Client: The target is an HD domain-containing protein from Bacillota, possibly just one domain of it, and the binder is a nanobody.

Target: MAAWQRVIDLFRFKLRKDDRQLAESYLEEAGLFLFNQMSYADQKHAVNVGRYLLSDKIDTTGADLKLLIKAALLHDVGKVKGEIAWWNRIIVGVIRRFFPKLRQKRAKRGEAGLGHALYVDLSHPDRGAYMAQSLGIDPTVVSLIKHHHDPLNEQASLELALLQIADAKS

Starting nanobody: QVQLQESGGGLVQPGGSLRLSCAASGDISSIIAMGWYRQSPGKQRELVATILDNGNTHHVYSVKGRFTISRENAKNAWYLQMNSLKPEDTGVYYCHAGILYSPISWGQGTQVTVSS

Predicted starting complex, target first:
């Protein structure tokens, strides 16, 4: 996992031009509006997930690649920029990895600081899915956003499995 | 669940204005996005405008500069101000709300007709 890269990206203020162009080539106006709601660090992560899926490092045969890349670019849109301070994002990452029971106990919508940061971390797939649905994003993409942290089962699509692999590698 | 009630539709001449209102009741604390869709005869519902709970708005190209979505939190309501109306704006306008952990809630719709 690229945890240190994500910390470094918290201090960037804008995407590189080629990263921006990737998002613009796959997202229509409503999708780009959602993408722009994320911090630059989350935008960069989303682009890296999309790039991994486009690379020769993963076999996407049989997947609807265009929908998959849209889902990659939008999977974290439930994390709206400015909602969570950068130090709480680091603390949430530590809690998620090492103290997952604490995350569930302390997450609380509307509280300033760490409680709300934990709430956003827990709920962002559902928040992102509902934001995307409200903006008319393709239902297949909405479903991928909603379920991108769900355990895979026998009914999971190829696209969901690929999205989760790429998310983990980026 | 959230209940939504639209008002403000009607018949107007091209170039005219209307203001649509959507009032929400019920469990409104869970709304994370709200807005307007429209449906012309024989077509699928299409997005018109959305406002997120952070106040950021999106308007589709066909209505940019003419329509403005806004929200009045004290009344649990949002509005669509429609100016410079064209015949192609004719349709049934639906308000909607995106509610965490629930299906999107829809109003019953209000007819807007732009005709000479």
């Amino acid at each position: 996992m690229a945890a240190w890269q994500r910390v470094i990206d918290l201090f960037r203020f804008k995407l590189r031009k080629d990263d921006r162009q990737l998002a613009e080539s796959y997202l229509e106006e409503a999708g780009l509006f959602l993408f722009n709601q994320m911090s630059y660090a989350d935008q960069k992560h989303a682009v890296n997930v999309g790039r991994y899926l486009l690379s020769d490092k993963i076999d996407t045969t049989g997947a609807d690649l265009k929908l998959l890349i849209k889902a990659a670019l939008l999977h974290d849109v439930g994390k709206v920029k400015g909602e969570i301070a950068w130090w709480n994002r680091i603390i949430v990452g530590v809690i998620r990895r090492f103290f997952p029971k604490l995350r569930q106990k302390r997450a609380k919508r509307g509280e300033a600081g760490l409680g709300h940061a934990l709430y956003v971390d827990l709920s962002h797939p559902d928040r992102g899915a509902y934001m995307a649905q409200s903006l008319g994003i393709d239902p297949t993409v909405v479903s991928l956003i909603k379920h991108h942290h769900d355990p895979l089962n026998e009914q999971a699509s190829l696209e969901l499995a690929l999205l989760q692999i790429a998310d983990a590698k980026s | 669940q959230v209940q939504l009630q639209e008002s403000g539709g009607g018949l107007v001449q091209p170039g005219g204005s209307l203001r649509l209102s959507c009032a929400a009741s019920g469990d409104i604390s869970s709304i994370i996005a709200m807005g307007w869709y429209r449906q012309s005869p024989g077509k699928q519902r299409e997005l018109v405008a959305t406002i997120l709970d952070n106040g950021n708005t999106h308007h589709v190209y066909s209505v940019k500069g003419r329509f403005t979505i806004s929200r009045e939190n004290a009344k649990n309501a949002w509005y669509l101000q429609m100016n410079s109306l064209k015949p192609e704006d004719t349709g049934v306008y639906y308000c909607h709300a995106g509610i965490l952990y629930s299906p999107i809630s829809w109003g019953q719709g209000t007819q807007v007709t732009v005709s000479s």

Where is the site?

Consultant: On a mostly helical surface. Target Phe33, Tyr130, Met131 and Leu135 offer hydrophobic packing, while target Glu29, Arg109, Asp126 and Arg127 supply charge. All three nanobody CDR loops and some framework residues take part. Numbering is sequential along each chain, not by an antibody scheme. Every structure and binding effect here is computed, not measured in a laboratory. Each mutant is compared with the parent, the best design so far.

Client: How does Y101L affect the thermodynamic favourability of binding?

Consultant: It is predicted to go down. In CDR3, Tyr101 rests against target Asp126 and makes a backbone hydrogen bond to target Tyr130. Leucine loses that bond and only grazes Asp126. Other backbone bonds to Tyr130 appear, apparently without compensating, so Tyr101 stays.

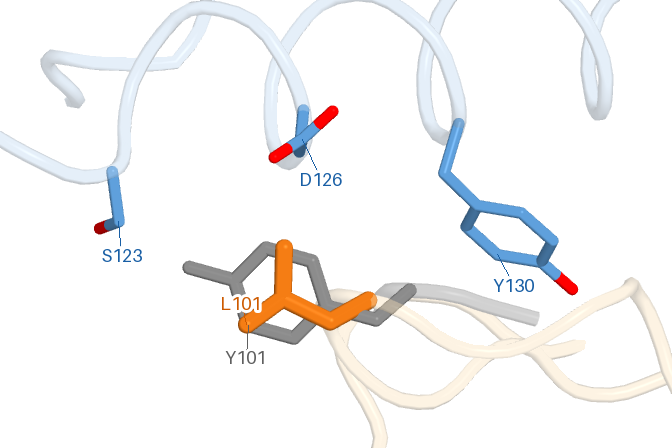
Y101L, with the old side chain gray, the new one orange, and target Ser123, Asp126 and Tyr130 blue. Throughout, dashed lines are the polar contacts of just the one model drawn; only those that persist from model to model count as bonds in the text.

Client: Should N54Q be considered a gain-of-binding mutant?

Consultant: Yes, it gains predicted binding and becomes the parent. Asn54 in CDR2 hardly reaches target Gln37 and Val80. Glutamine, one methylene longer, packs against target Val80 and Glu83 and hydrogen-bonds to the latter, so reach is the likely advantage.

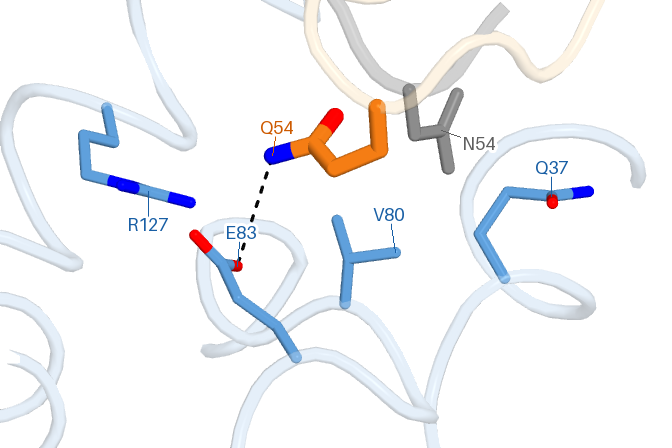
N54Q beside target Gln37, Val80, Glu83 and Arg127.

Client: Is H58Y an improvement or a regression over the parent?

Consultant: Neither; modelled binding is on par. His58 in CDR2 already lies against target Glu29, Phe33 and Leu135. Tyrosine adds target Ala30, but either ring seems to serve, and the parent stands.

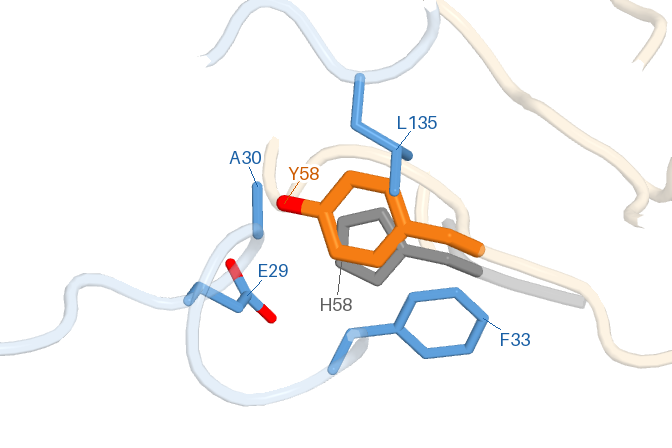
H58Y beside target Glu29, Ala30, Phe33 and Leu135.

Client: Verdict on S29G+I32F+G98L+L100T?

Consultant: Strongly detrimental in the prediction. In the parent, Ser29 makes a backbone hydrogen bond to target Arg109, Ile32 meets target Arg127 and Tyr130, and Leu100 meets target Tyr119, Asp126 and Arg127. The mutant cannot be placed reliably. Added bulk at binder positions 32 and 98 may crowd the interface, but no single mutation can be blamed.

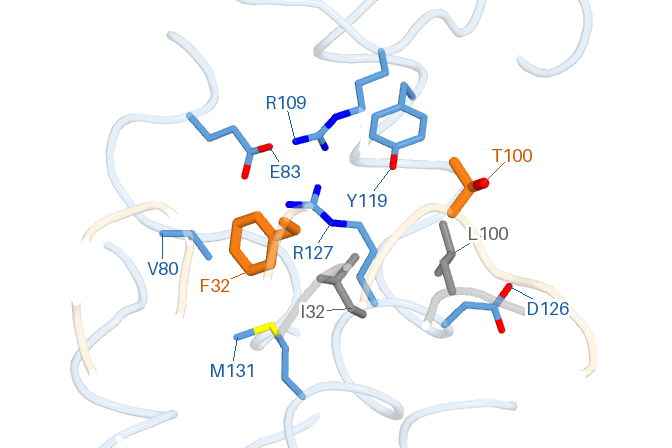
I32F and L100T among target residues including Tyr119, Asp126, Arg127 and Met131.

Client: What does I31L+L52E+T57S+Y101F do to the favourability of binding?

Consultant: Predicted favourability falls sharply, and no dependable pose emerges. The parent's Leu52, in CDR2, sits on target Phe33 and Met131. Burying a glutamate there would plausibly be costly, although the other mutations may contribute.

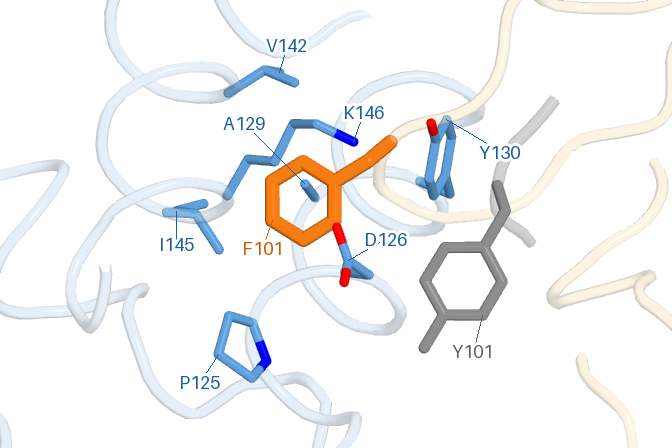
Y101F in the mutant laid onto the parent's pose, with target residues including Asp126, Ala129 and Tyr130.

Client: Does Y101F alone count as a gain of binding?

Consultant: No, it is predicted to lose binding. Phenylalanine leans on target Asp126 as tyrosine does, so the contacts do not explain the drop. The chemical difference points to the missing hydroxyl.

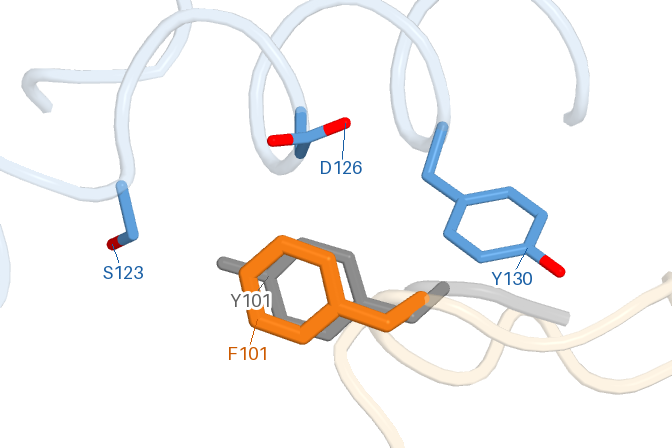
Y101F beside target Ser123, Asp126 and Tyr130.

Client: Is S102N an improvement or a regression?

Consultant: Neither, as computed. Ser102 in CDR3 only brushes target Tyr130, and asparagine makes a backbone hydrogen bond to it. An extra bond need not pay off, since polar groups give up water to form one. Serine stays.

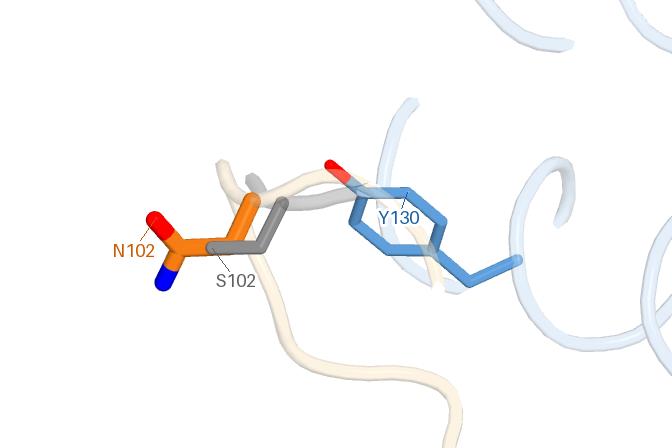
S102N beside target Tyr130.

Client: Verdict on A33L+H58Y?

Consultant: Detrimental to predicted binding. Ala33 in CDR1 scarcely meets target Ser134, whereas leucine packs against target Tyr130, Met131 and Ser134. Binder Tyr58 again adds target Ala30. However, framework Tyr37 and Tyr61 lose hydrogen bonds, and binder Asn56 comes off target Phe33. Since H58Y alone is neutral, the leucine or the pairing may disturb the fit in this parent.

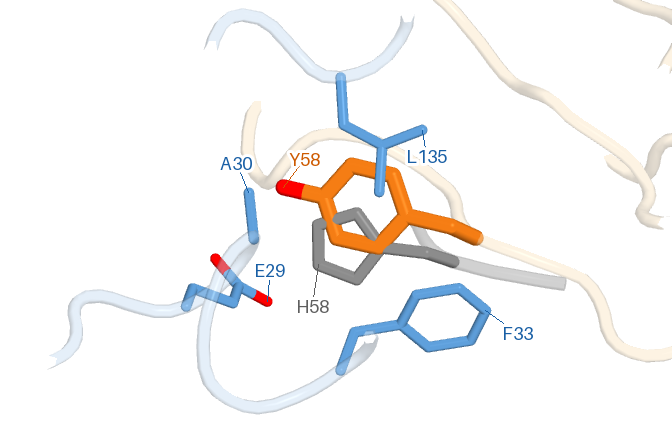
H58Y in the double mutant, with target Glu29, Ala30, Phe33 and Leu135.

Client: How is the favourability of binding affected by I32L+A33L?

Consultant: It is essentially unaffected in the model, so the parent stays. Binder Leu32 keeps isoleucine's contacts with target Arg127 and Tyr130 and adds Met131, while binder Leu33 reaches target Met131 and Leu135. Losses elsewhere, including the salt bridge from binder Asp53 to target Arg109, may cancel the added packing.

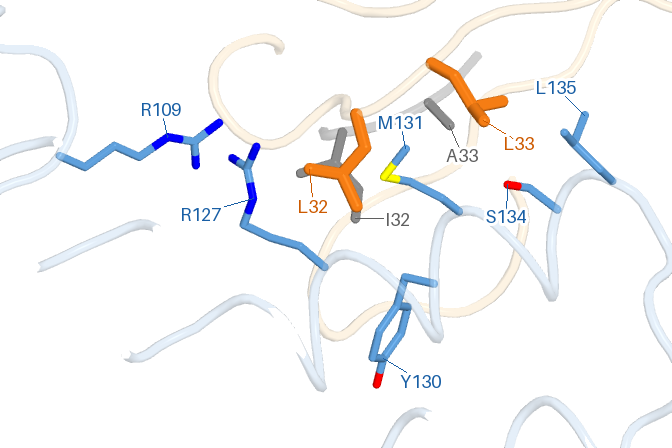
I32L and A33L with target Arg127, Tyr130, Met131, Ser134 and Leu135.

Client: Should I31R+L52I+T57V+Y101G be considered a gain-of-binding mutant?

Consultant: No, predicted binding drops heavily, with no trustworthy pose. Glycine removes the ring that rests on target Asp126, Arg31 brings like charge near target Arg109, and isoleucine reshapes the side chain facing target Phe33 and Met131. Any of these could matter.

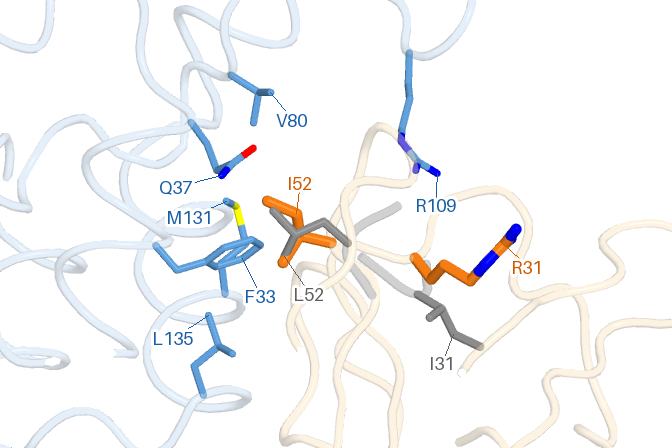
L52I and I31R with target Phe33, Gln37, Arg109 and Met131.

Client: Is I32Y an improvement or a regression?

Consultant: A large predicted regression. Ile32 in CDR1 fits against target Arg127 and Tyr130, and with tyrosine there the model finds no convincing complex. This mutation comes alone, and suggests that the space is too tight for an aromatic ring, consistent with the mutant containing I32F.

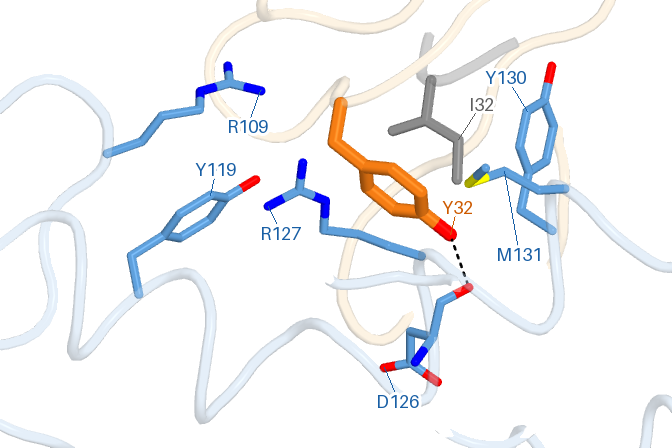
I32Y among target residues including Arg127, Tyr130 and Met131.

Client: Verdict on S30G+N56G+T57L+I99S?

Consultant: Highly detrimental, as modelled. Asn56 in CDR2 packs against target Phe33 and Gln37 and hydrogen-bonds to the latter, while glycine merely skims both. The other mutated positions make little contact before or after. Binder Gln54 also loses its bond to target Glu83, and binder Tyr101 its packing on target Asp126. The blame cannot be apportioned.

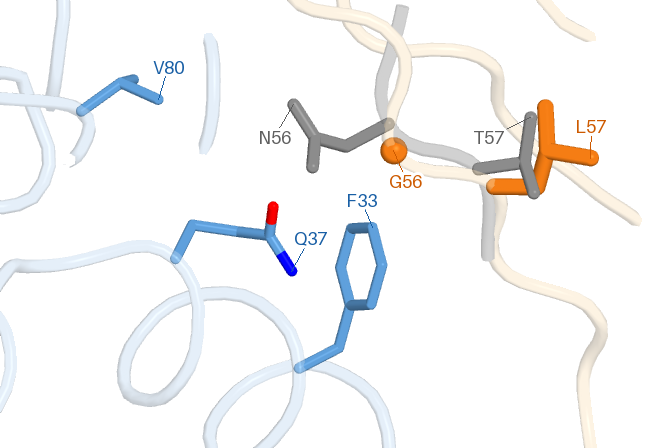
N56G and T57L beside target Phe33, Gln37 and Val80.

Client: How does A33L+N56G+H58Y+I104D affect the favourability of binding?

Consultant: It goes up in the prediction, making this the parent. In CDR3, Ile104 lies on target Gln133, whereas Asp104 packs against and hydrogen-bonds to target Tyr130, a natural partner for a carboxylate. Binder Leu33 covers target Tyr130 and Met131, Gly56 bonds through its backbone to target Gln37, and Tyr58 adds target Ala30. Framework Lys64 gains a salt bridge to target Glu29. A33L+H58Y does worse without the other two mutations, so N56G, I104D or both turn the result around.

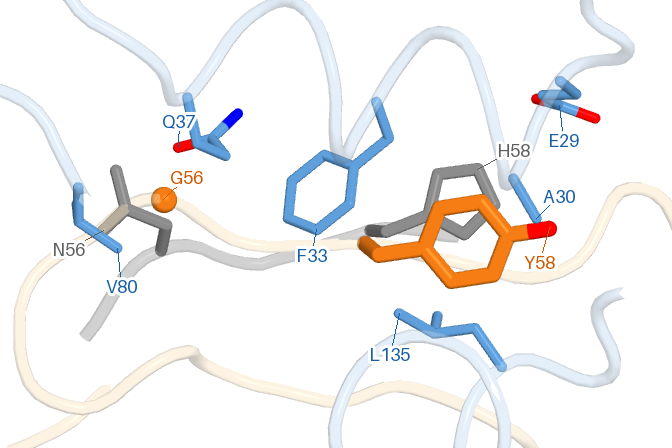
H58Y and N56G with target Glu29, Ala30, Phe33, Gln37 and Leu135.

Client: Does I32L count as a gain of binding on this parent?

Consultant: No, predicted binding is neutral, and the parent is kept. Binder Ile32 now packs only against target Tyr130. Leucine adds target Arg127 and Met131, but binder Asp53 loses its salt bridge to target Arg109, perhaps an even trade.

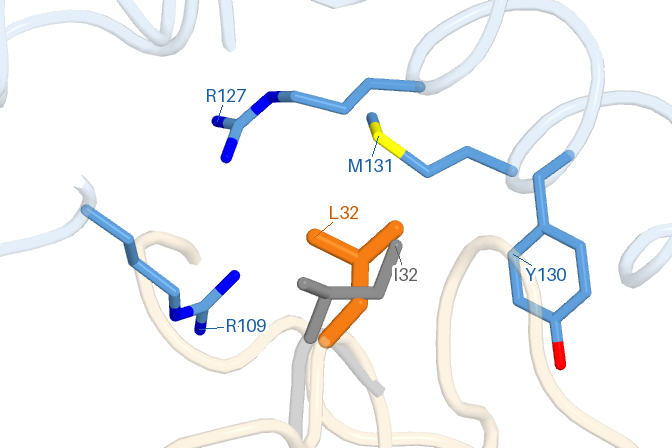
I32L beside target Arg109, Arg127, Tyr130 and Met131.

Client: Is P103A an improvement or a regression?

Consultant: Neither; it is expected to bind on par. This CDR3 position makes no lasting target contact with either residue, and the loop seems not to need proline's rigidity. The parent is unchanged.

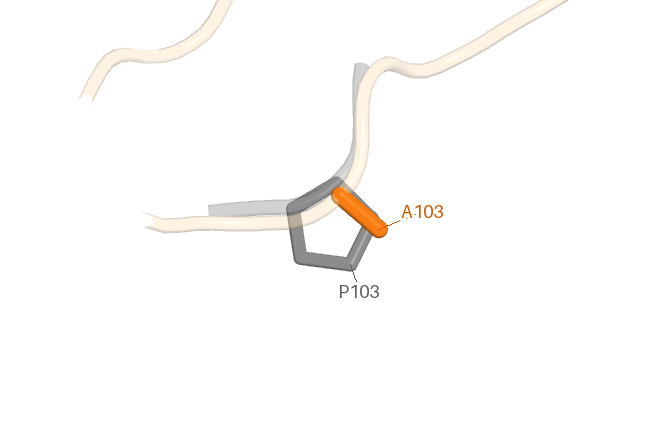
P103A, with no target residue near enough to draw.

Client: Verdict on I32V+Q54V+G98S+L100F?

Consultant: Severely detrimental by prediction, leaving no reliable pose to inspect. Valines shorten binder Ile32, which meets target Tyr130, and binder Gln54, which meets target Val80 and Glu83. Phenylalanine enlarges the side chain facing target Asp126, Arg127 and Tyr130. Lost reach and crowding are both plausible, but cannot be separated.

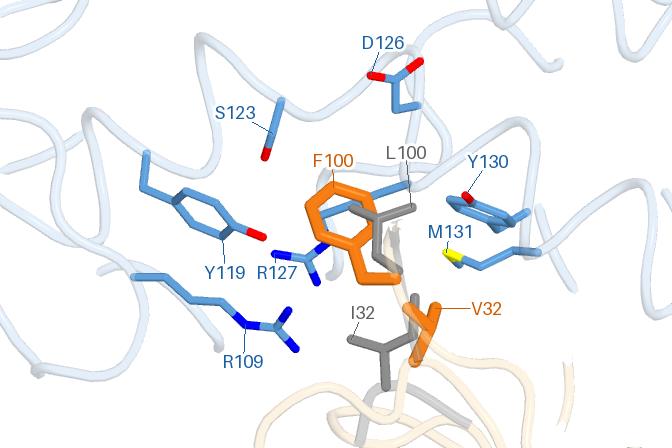
L100F and I32V with target Tyr119, Asp126, Arg127 and Tyr130.

Client: What does I32L+L100V do to the favourability of binding?

Consultant: It is predicted to rise, and both mutations are kept. Binder Leu32 again extends from target Tyr130 to Arg127 and Met131. Binder Val100 holds target Asp126 and Arg127 but gives up Tyr130. Binder Asp27 replaces Asp53 as the salt-bridge partner of target Arg109, and binder Tyr101 gains target Ser123. Since I32L alone is neutral, L100V makes the difference, at least alongside Leu32, possibly by leaving the loops more room to settle.

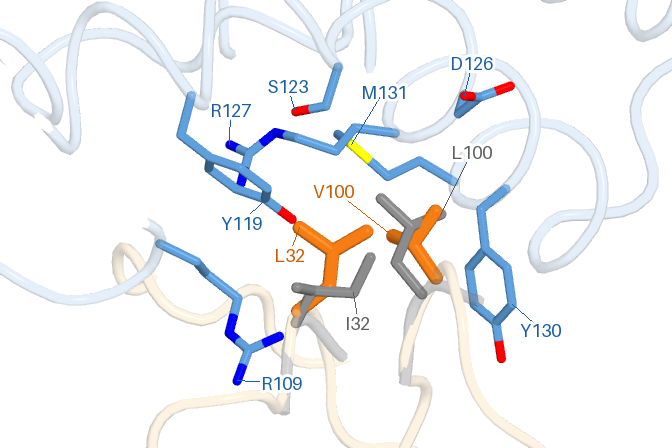
L100V and I32L with target Arg109, Ser123, Asp126, Arg127, Tyr130 and Met131.

Client: Which design is best overall?

Consultant: That last mutant, which carries I32L+A33L+N54Q+N56G+H58Y+L100V+I104D. It is predicted to bind far better than the starting nanobody, with a confidently modelled interface.

Final nanobody: QVQLQESGGGLVQPGGSLRLSCAASGDISSILLMGWYRQSPGKQRELVATILDQGGTYHVYSVKGRFTISRENAKNAWYLQMNSLKPEDTGVYYCHAGIVYSPDSWGQGTQVTVSS

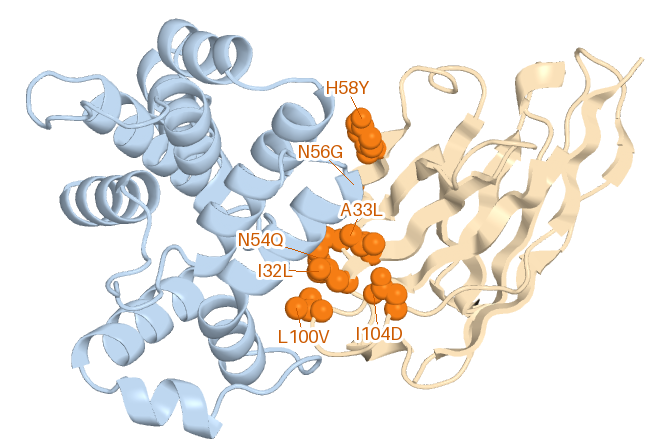
The final complex, with the target pale blue, the binder pale orange and side chains that differ from the start as orange spheres.

Client: So what does this target want from a binder?

Consultant: The predictions favour aliphatic packing on target Tyr130 and Met131, supplied by binder Leu32 and Leu33, with a compact Val100 against target Asp126 and Arg127. Around target Phe33 they favour a hydrophobic residue at binder position 52, here leucine, and a ring at 58, where histidine and tyrosine fare alike.

Among polar residues, they favour the reach of binder Gln54 toward target Val80 and Glu83, and tyrosine over leucine or phenylalanine at binder position 101, which ends up hydrogen-bonded to target Asp126. Binder Asp27, Lys64 and Asp104 complement target Arg109, Glu29 and Tyr130 respectively, though none is tested alone.

The clearest things to avoid are tyrosine at binder position 32 and replacing Tyr101. Charge at binder position 52 and added bulk at 98 or 100 are suspect, but only from combined mutations. Context matters too: A33L and N56G each appear in both worse and better mutants, so the predictions favour them only in the right company.